User: The target is an extracellular deoxyribonuclease from Gammaproteobacteria.

Target sequence: MSARFIAVCCLFFTVTANAQAPRTFSEAKKIAWKLYAPQSTEFYCGCKYTGNRVNLKACGYIPRKNANRAARIEWEHIVPAWQIGHLRQCWQNGGRKNCTRHDEVFKRAEADLHNLVPSIGEVYPRENRF

Starting minibinder: MNIFDFEKYVREFFDELYKKLKKSKKGGNKKIIEESLEEFKKYYERIMKEDRDKFSESQLQGIKGFYEFMKRFFKEFLLP

Co-folded model of the target and the binder:
Amino acid sequence: MSARFIAVCCLFFTVTANAQAPRTFSEAKKIAWKLYAPQSTEFYCGCKYTGNRVNLKACGYIPRKNANRAARIEWEHIVPAWQIGHLRQCWQNGGRKNCTRHDEVFKRAEADLHNLVPSIGEVYPRENRF
Amino acid sequence: MNIFDFEKYVREFFDELYKKLKKSKKGGNKKIIEESLEEFKKYYERIMKEDRDKFSESQLQGIKGFYEFMKRFFKEFLLP
């Protein structure tokens, strides 16, 4: 009886992802915490975490600049907001902040939790994005 | 193959997409979008068929979610 794999898949499958799409980044993060809790493994380096704290020692990650920031989970977009929005009129008129305030399509894209992953909160991901 | 290769592919995919859209006449965007999504779908399917063991469960969950985001992006976010 190999019900263990079925139970795990069923738990993930029963999440109704699109019925209550988050309207804000803050709402998206709340849902994303629940979604990734069963793995509790950050996306890029494979480091385990508990709450918002990353076990850097266990995964061998060596902080480059800010060890305290590196030891915390930050929610990162796989496709940065710049790539989502830089050709939109709102971005041309006032950058990301203007898009978040005035472009409903951009707001929904920015809040899409399927583009969010838990990441070590250090400079590397931010420095390598647009 | 690892997650950083995936991230690099996604970044380059978007850069190339926007180059094509910038060069295109207004009426050509639909074809570019359709072909680009098909290209990403093939890449995604290859990961799930051949490269699953190269990724953690958290990474696979994120990649699967990202494919759903891509479909929504092309349908709703990129064009009116």

Advisor: Every structure and outcome here is a computed prediction, with no experiment to confirm it.

User: What does the binder edit Phe14Gly do to affinity for the target?

Advisor: It sharply lowers predicted affinity. Phe14, in the binder's first helix, rests against target Val79 and Gln83, while the glycine variant has no reliable placement. Losing the side chain probably removes hydrophobic contact and loosens the helix.

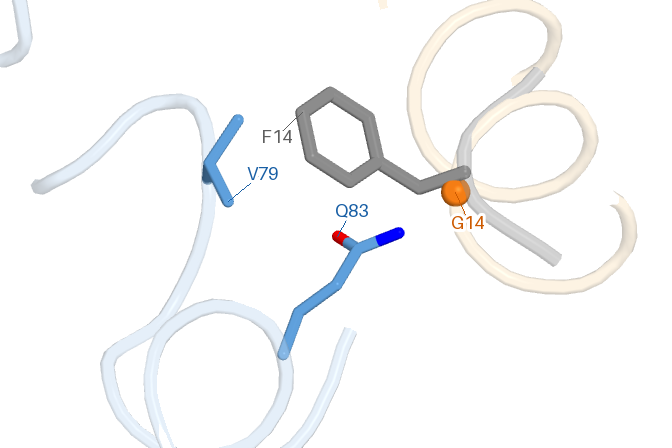
Phe14Gly near Val79 and Gln83, with the old side chain gray, the new residue orange and target residues blue. In every panel, a dashed line is a polar contact in that particular model; the text goes by what most predictions agree on, which may be fewer bonds.

User: How does Glu7His fare against the running best?

Advisor: It is predicted to fare better and becomes the running best. In the first helix, glutamate simply lies against target Tyr44. Histidine hydrogen-bonds to that tyrosine and the target's Ile78 backbone while touching Ile78 and Tyr124, suggesting that a compact polar ring suits this spot.

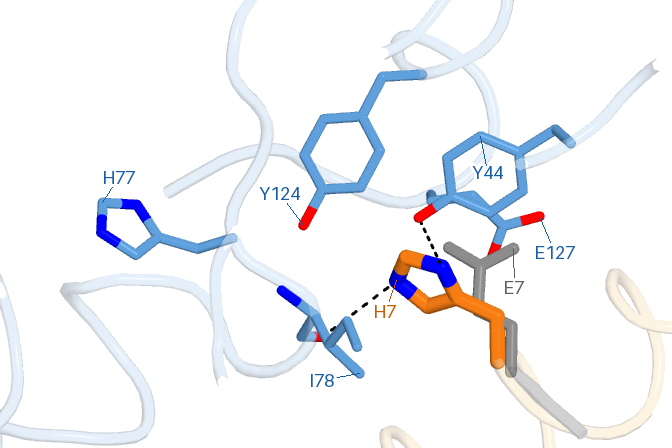
Glu7His beside target Tyr44, Ile78 and Tyr124.

User: Sort Phe4Ile with Glu76Ile and Phe77Asn: stronger binder, weaker binder or no change?

Advisor: A weaker binder, by prediction. Binder position 4 trades target Val123 for Tyr124. In the third helix, Ile76 touches target Val105 but gives up glutamate's salt bridge to Arg108, and Asn77 bonds through its backbone to target Arg88. The lost charge pair may matter, though no edit is isolated.

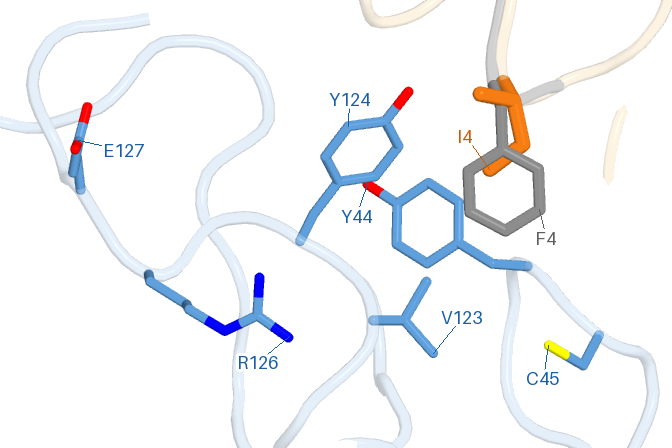
Phe4Ile beside target Tyr44, Val123 and Tyr124.

User: Do Phe14Tyr, Gln59Leu and Glu68Tyr give the target a stronger partner?

Advisor: No, a much weaker one is predicted, with no dependable binding arrangement. Previously, binder Phe14 met target Val79 and Gln83, binder Gln59 hydrogen-bonded to the target's Phe43 backbone, and binder Glu68 grazed target His114. Leucine's side chain cannot make that bond, but any of the edits could contribute.

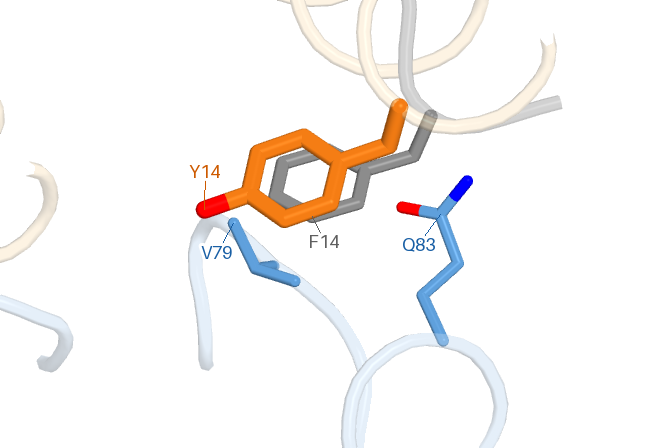
Phe14Tyr near target Val79 and Gln83.

User: Is binding preserved with His7Leu, Arg11Asn and Phe14Trp?

Advisor: No, predicted binding is greatly reduced. Leu7 touches target Tyr44 without histidine's hydrogen bonds, Asn11 loses arginine's bonds to the target backbone at Ile78 and Glu127, and Trp14 keeps only target Val79. Together they seem to strip polar anchors from the first helix.

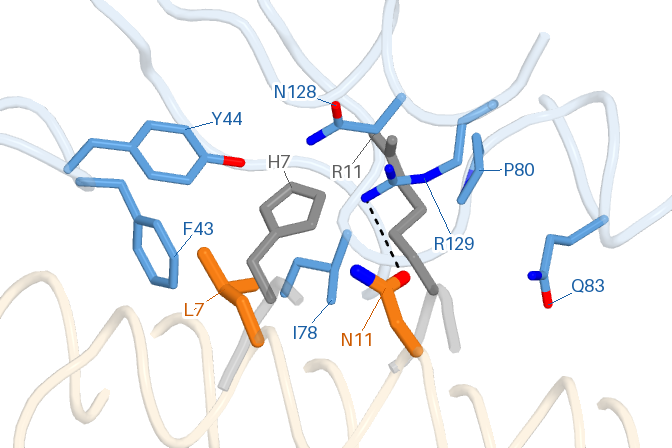
His7Leu and Arg11Asn near target Tyr44, Ile78 and Gln83.

User: Is the variant with Arg11Glu, Gln59Tyr and Phe69Ala a weaker or stronger partner?

Advisor: Far weaker, the prediction suggests, and it cannot be placed with confidence. The edits reverse binder Arg11's charge, replace the glutamine bonded to target Phe43, and remove a ring contacting target Val79, Ala109, Asp112, His114 and Asn115. Their effects cannot be separated.

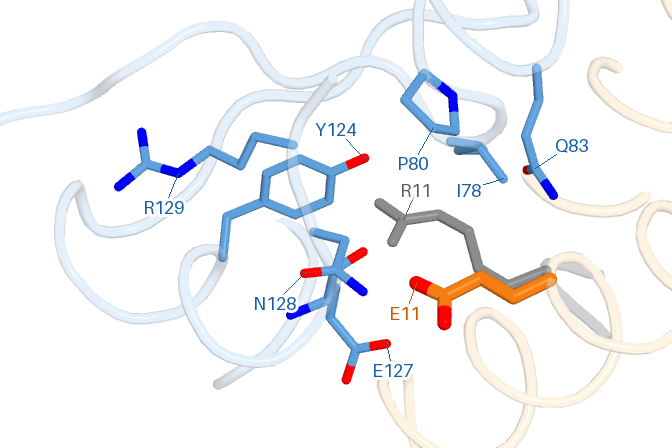
Arg11Glu laid onto the earlier design's pose, near target Ile78, Pro80 and Glu127.

User: What does Tyr18Phe do to affinity?

Advisor: Nothing meaningful; predicted affinity holds steady, and the edit is not kept. This first-helix ring still meets target His86 and Leu87 but loses Gln83, including a hydrogen bond to its backbone. The hydroxyl seems dispensable.

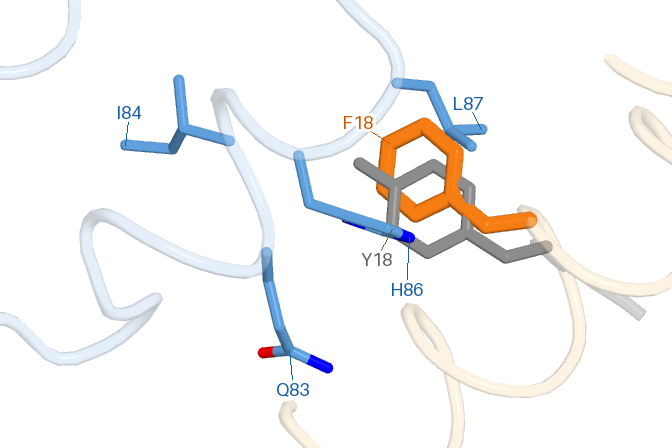
Tyr18Phe beside target Gln83, His86 and Leu87.

User: How do Gly62Ala, Gly65Asn and Phe66Ile fare together?

Advisor: About equally in the prediction, so the running best stands. Along the third helix, Ala62 settles against target Phe43, Asn65 touches target His114 in place of a backbone hydrogen bond, and Ile66 keeps target Ile78 while exchanging Val79 for Asn115. Small gains and losses may cancel.

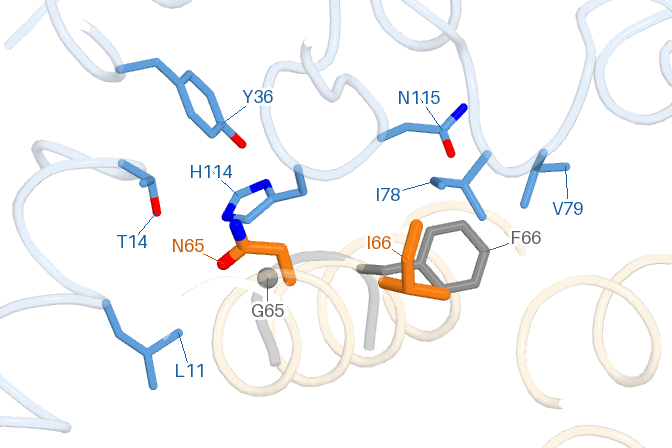
Phe66Ile and Gly65Asn near target Ile78, Val79, His114 and Asn115.

User: Where does His7Tyr belong: stronger binder, weaker binder or no change?

Advisor: A much weaker binder, as modelled. Tyrosine still touches target Tyr44 and Tyr124 but loses the hydrogen bonds to Tyr44 and the Ile78 backbone. Histidine's size and nitrogen placement probably matter more than aromaticity alone.

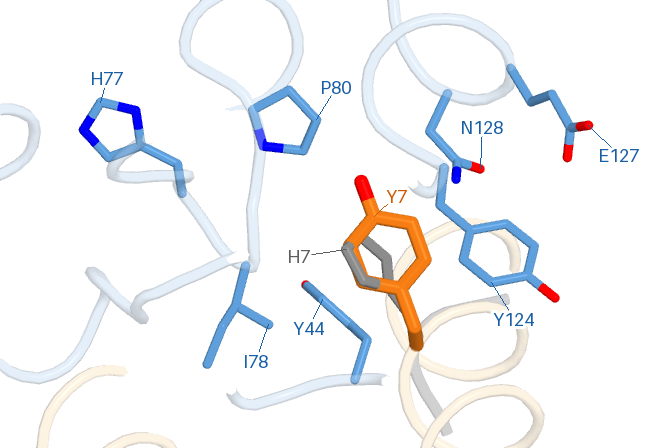
His7Tyr beside target Tyr44, Ile78 and Tyr124.

User: Does Tyr18Leu give the target a stronger partner?

Advisor: Yes, a stronger one is predicted, and it joins His7 in the running best. Leucine drops the bond to the target's Gln83 backbone but nestles against Gln83 and Leu87. Elsewhere, binder Arg11 gains a salt bridge to target Glu76, and binder Lys22 reaches target Leu87. The smaller side chain may let the helix seat better.

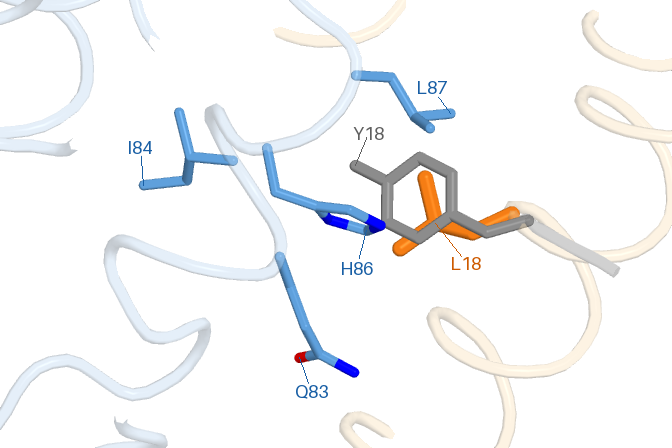
Tyr18Leu beside target Gln83, His86 and Leu87.

User: Is binding preserved with Phe66Ala, Phe69Ile and Phe73Tyr?

Advisor: No, modelled binding falls steeply, and the binder shifts. Position 66 loses target Val79, position 69 loses target Ala109, and position 73 leaves target Ile84 without finding a steady partner. Shrinking two rings and making another more polar probably disrupts the third helix's hydrophobic face.

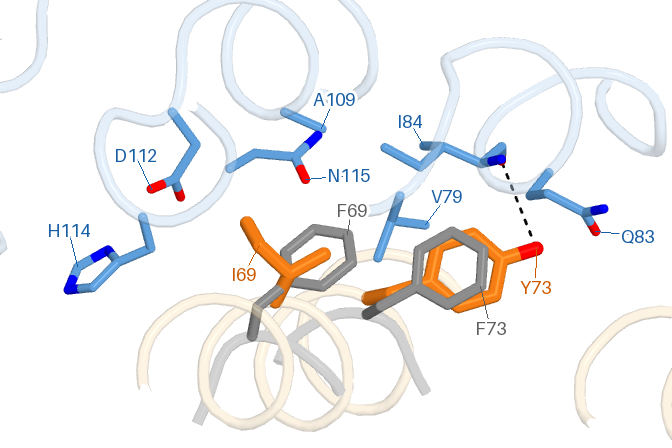
Phe69Ile and Phe73Tyr near target Val79, Ile84, Ala109 and His114.

User: Is the Arg11Gln variant a weaker or stronger partner?

Advisor: Weaker, by prediction. Glutamine keeps hydrogen bonds with target Ile78 and Gln83 but loses the Glu76 salt bridge, the His77 backbone bond and the Pro80 contact. Arginine's reach and charge both appear useful.

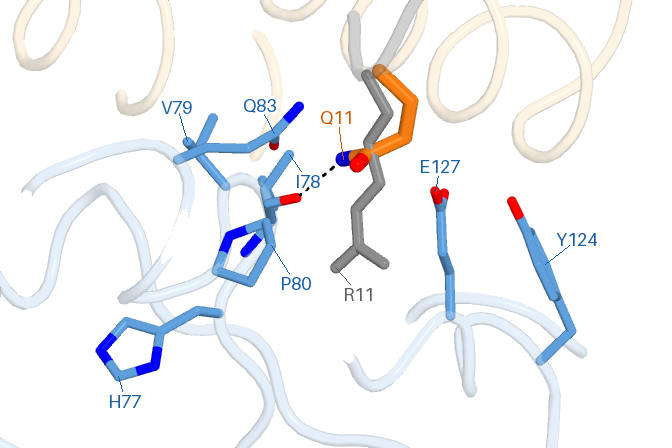
Arg11Gln beside target His77, Ile78, Pro80 and Gln83.

User: What do Ser58Phe, Phe74Leu and Phe77Tyr do to affinity?

Advisor: They raise predicted affinity, and all three enter the running best. Where Ser58 only brushed target Phe43, the new third-helix ring lies against Tyr36, Gln39, Thr41 and Phe43. Binder position 74 has no stable contact before or after, while Tyr77 gains a bond from its backbone to target Arg88. The added packing is a plausible cause, but this step does not isolate it.

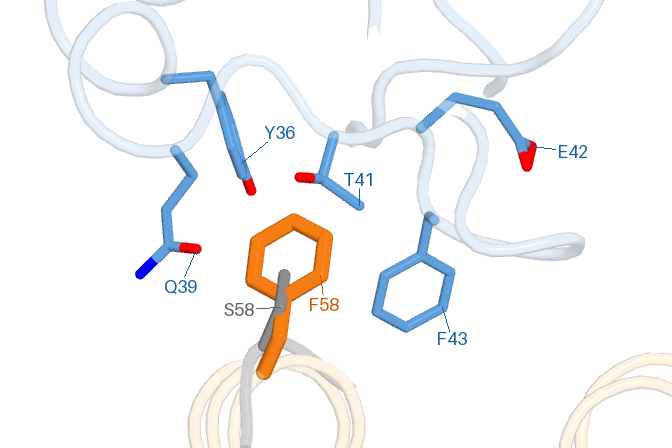
Ser58Phe beside target Tyr36, Gln39, Thr41 and Phe43.

User: How does Phe66Ile fare on its own?

Advisor: About equally, as computed, so Phe66 stays. Isoleucine again holds target Ile78 and swaps Val79 for Asn115, suggesting that a branched hydrophobic side chain can substitute for the ring.

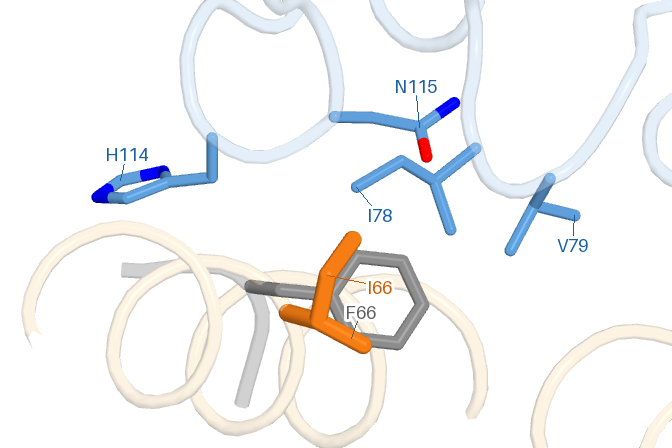
Phe66Ile beside target Ile78, Val79 and Asn115.

User: Sort Leu18Tyr: stronger binder, weaker binder or no change?

Advisor: A weaker binder is predicted. Tyrosine regains the bond to the target's Gln83 backbone and, like leucine, touches Gln83, His86 and Leu87, so local contacts do not explain the drop. Binder Phe58 loses target Thr41 and binder Tyr77 its bond to target Arg88, perhaps reflecting altered seating.

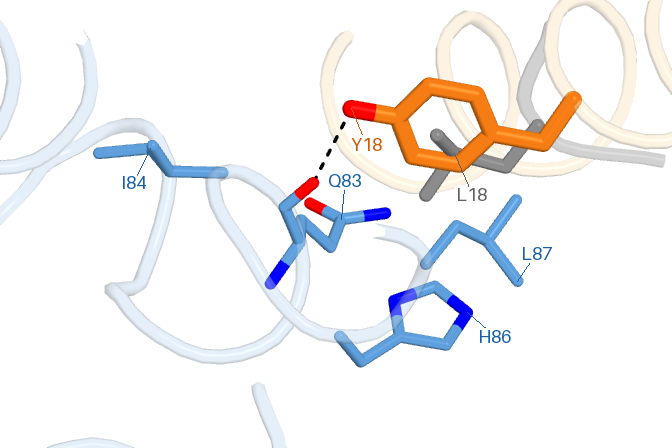
Leu18Tyr beside target Gln83, His86 and Leu87.

User: Does Phe4Tyr give the target a stronger partner?

Advisor: No, an equivalent one in the prediction, and Phe4 remains. Early in the first helix, the ring keeps target Tyr44 and trades Val123 and Tyr124 for Phe130, apparently an even exchange.

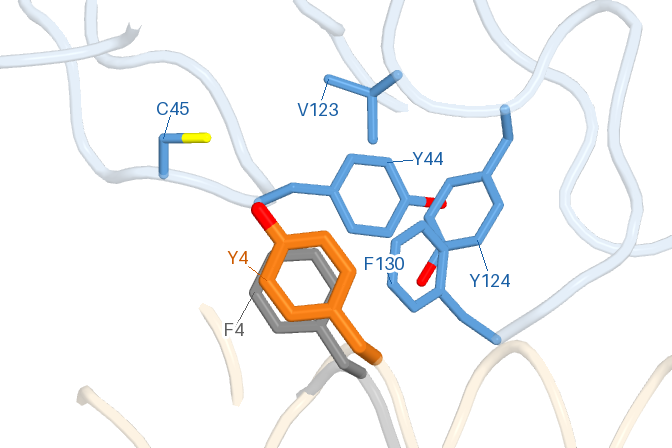
Phe4Tyr beside target Tyr44, Val123, Tyr124 and Phe130.

User: Is binding preserved with Gln59Tyr, Phe69Thr and Glu76Gln?

Advisor: No, it is predicted to fall sharply. Tyr59 loses the bond to the target's Phe43 backbone. Thr69 hydrogen-bonds to target Asp112 but abandons the ring's other contacts, and Gln76 keeps target Val105 without the Arg108 salt bridge. Each loss could contribute.

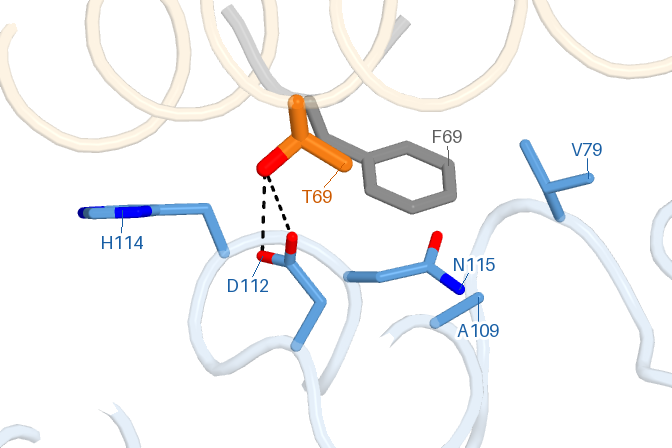
Phe69Thr beside target Val79, Asp112 and His114.

User: Is the Tyr77Met variant a weaker or stronger partner?

Advisor: Neither, according to the prediction, so Tyr77 stays. Methionine only skims target Arg88, but the backbone of binder Pro80 picks up a hydrogen bond to that arginine, possibly replacing the one lost at position 77.

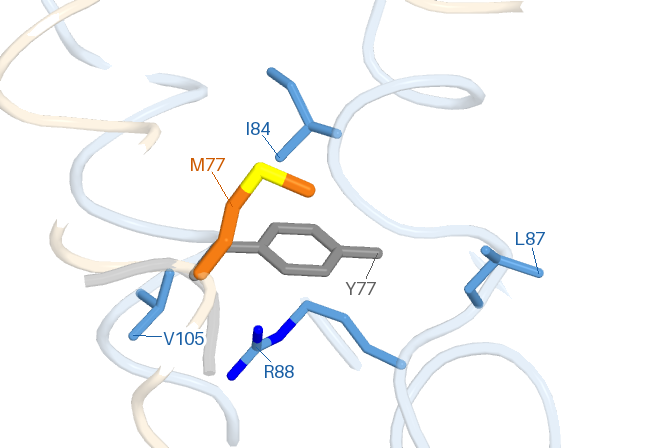
Tyr77Met near target Ile84, Arg88 and Val105.

User: What does Phe14Leu do to affinity?

Advisor: Predicted affinity holds steady, and the running best is unchanged. Both side chains rest on target Val79. Given the glycine result, this position seems to need hydrophobic bulk, though not necessarily a ring.

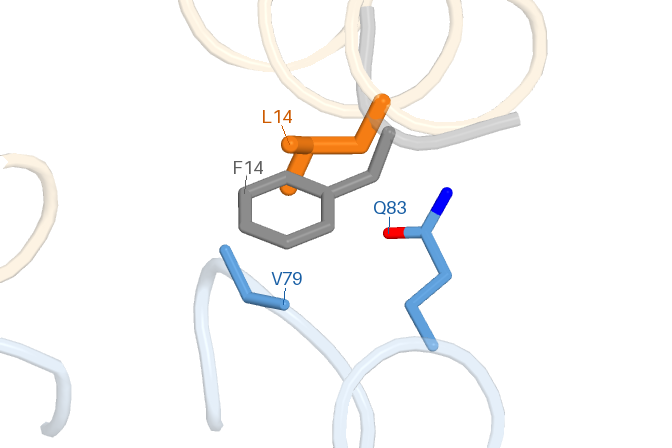
Phe14Leu beside target Val79 and Gln83.

User: Which design is best overall?

Advisor: The one carrying Glu7His, Tyr18Leu, Ser58Phe, Phe74Leu and Phe77Tyr. It is predicted to bind far better than the start, with a confidently modelled interface.

Its sequence: MNIFDFHKYVREFFDELLKKLKKSKKGGNKKIIEESLEEFKKYYERIMKEDRDKFSEFQLQGIKGFYEFMKRFLKEYLLP

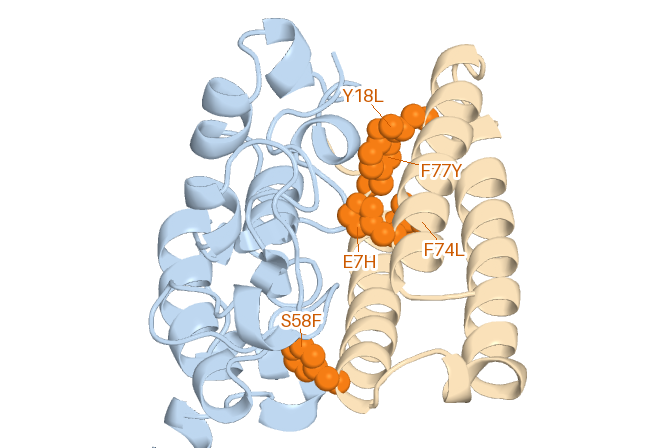
The final complex, with the target pale blue, the binder pale orange and side chains that differ from the start as orange spheres.

User: What does this target want from a binder?

Advisor: The predictions favor two contacting helices that combine polar anchors with hydrophobic packing. On the binder's first helix, they favor His7 hydrogen-bonding to target Tyr44, and Arg11 reaching target Glu76 and the neighboring backbone. Position 14 suits phenylalanine or leucine against target Val79, while position 18 does better with leucine than tyrosine beside target Leu87.

On the third helix, the evidence comes mostly from grouped edits. It favors binder Phe58 and Gln59 around target Phe43, binder Phe69 between target Val79 and His114, binder Phe73 against target Ile84, and binder Glu76 paired with target Arg108.

The binder tolerates tyrosine at 4, isoleucine at 66 and methionine at 77 without predicted gain. The predictions argue against glycine at 14, tyrosine at 7, glutamine at 11, and combinations that shrink Phe69 while disturbing other contacts.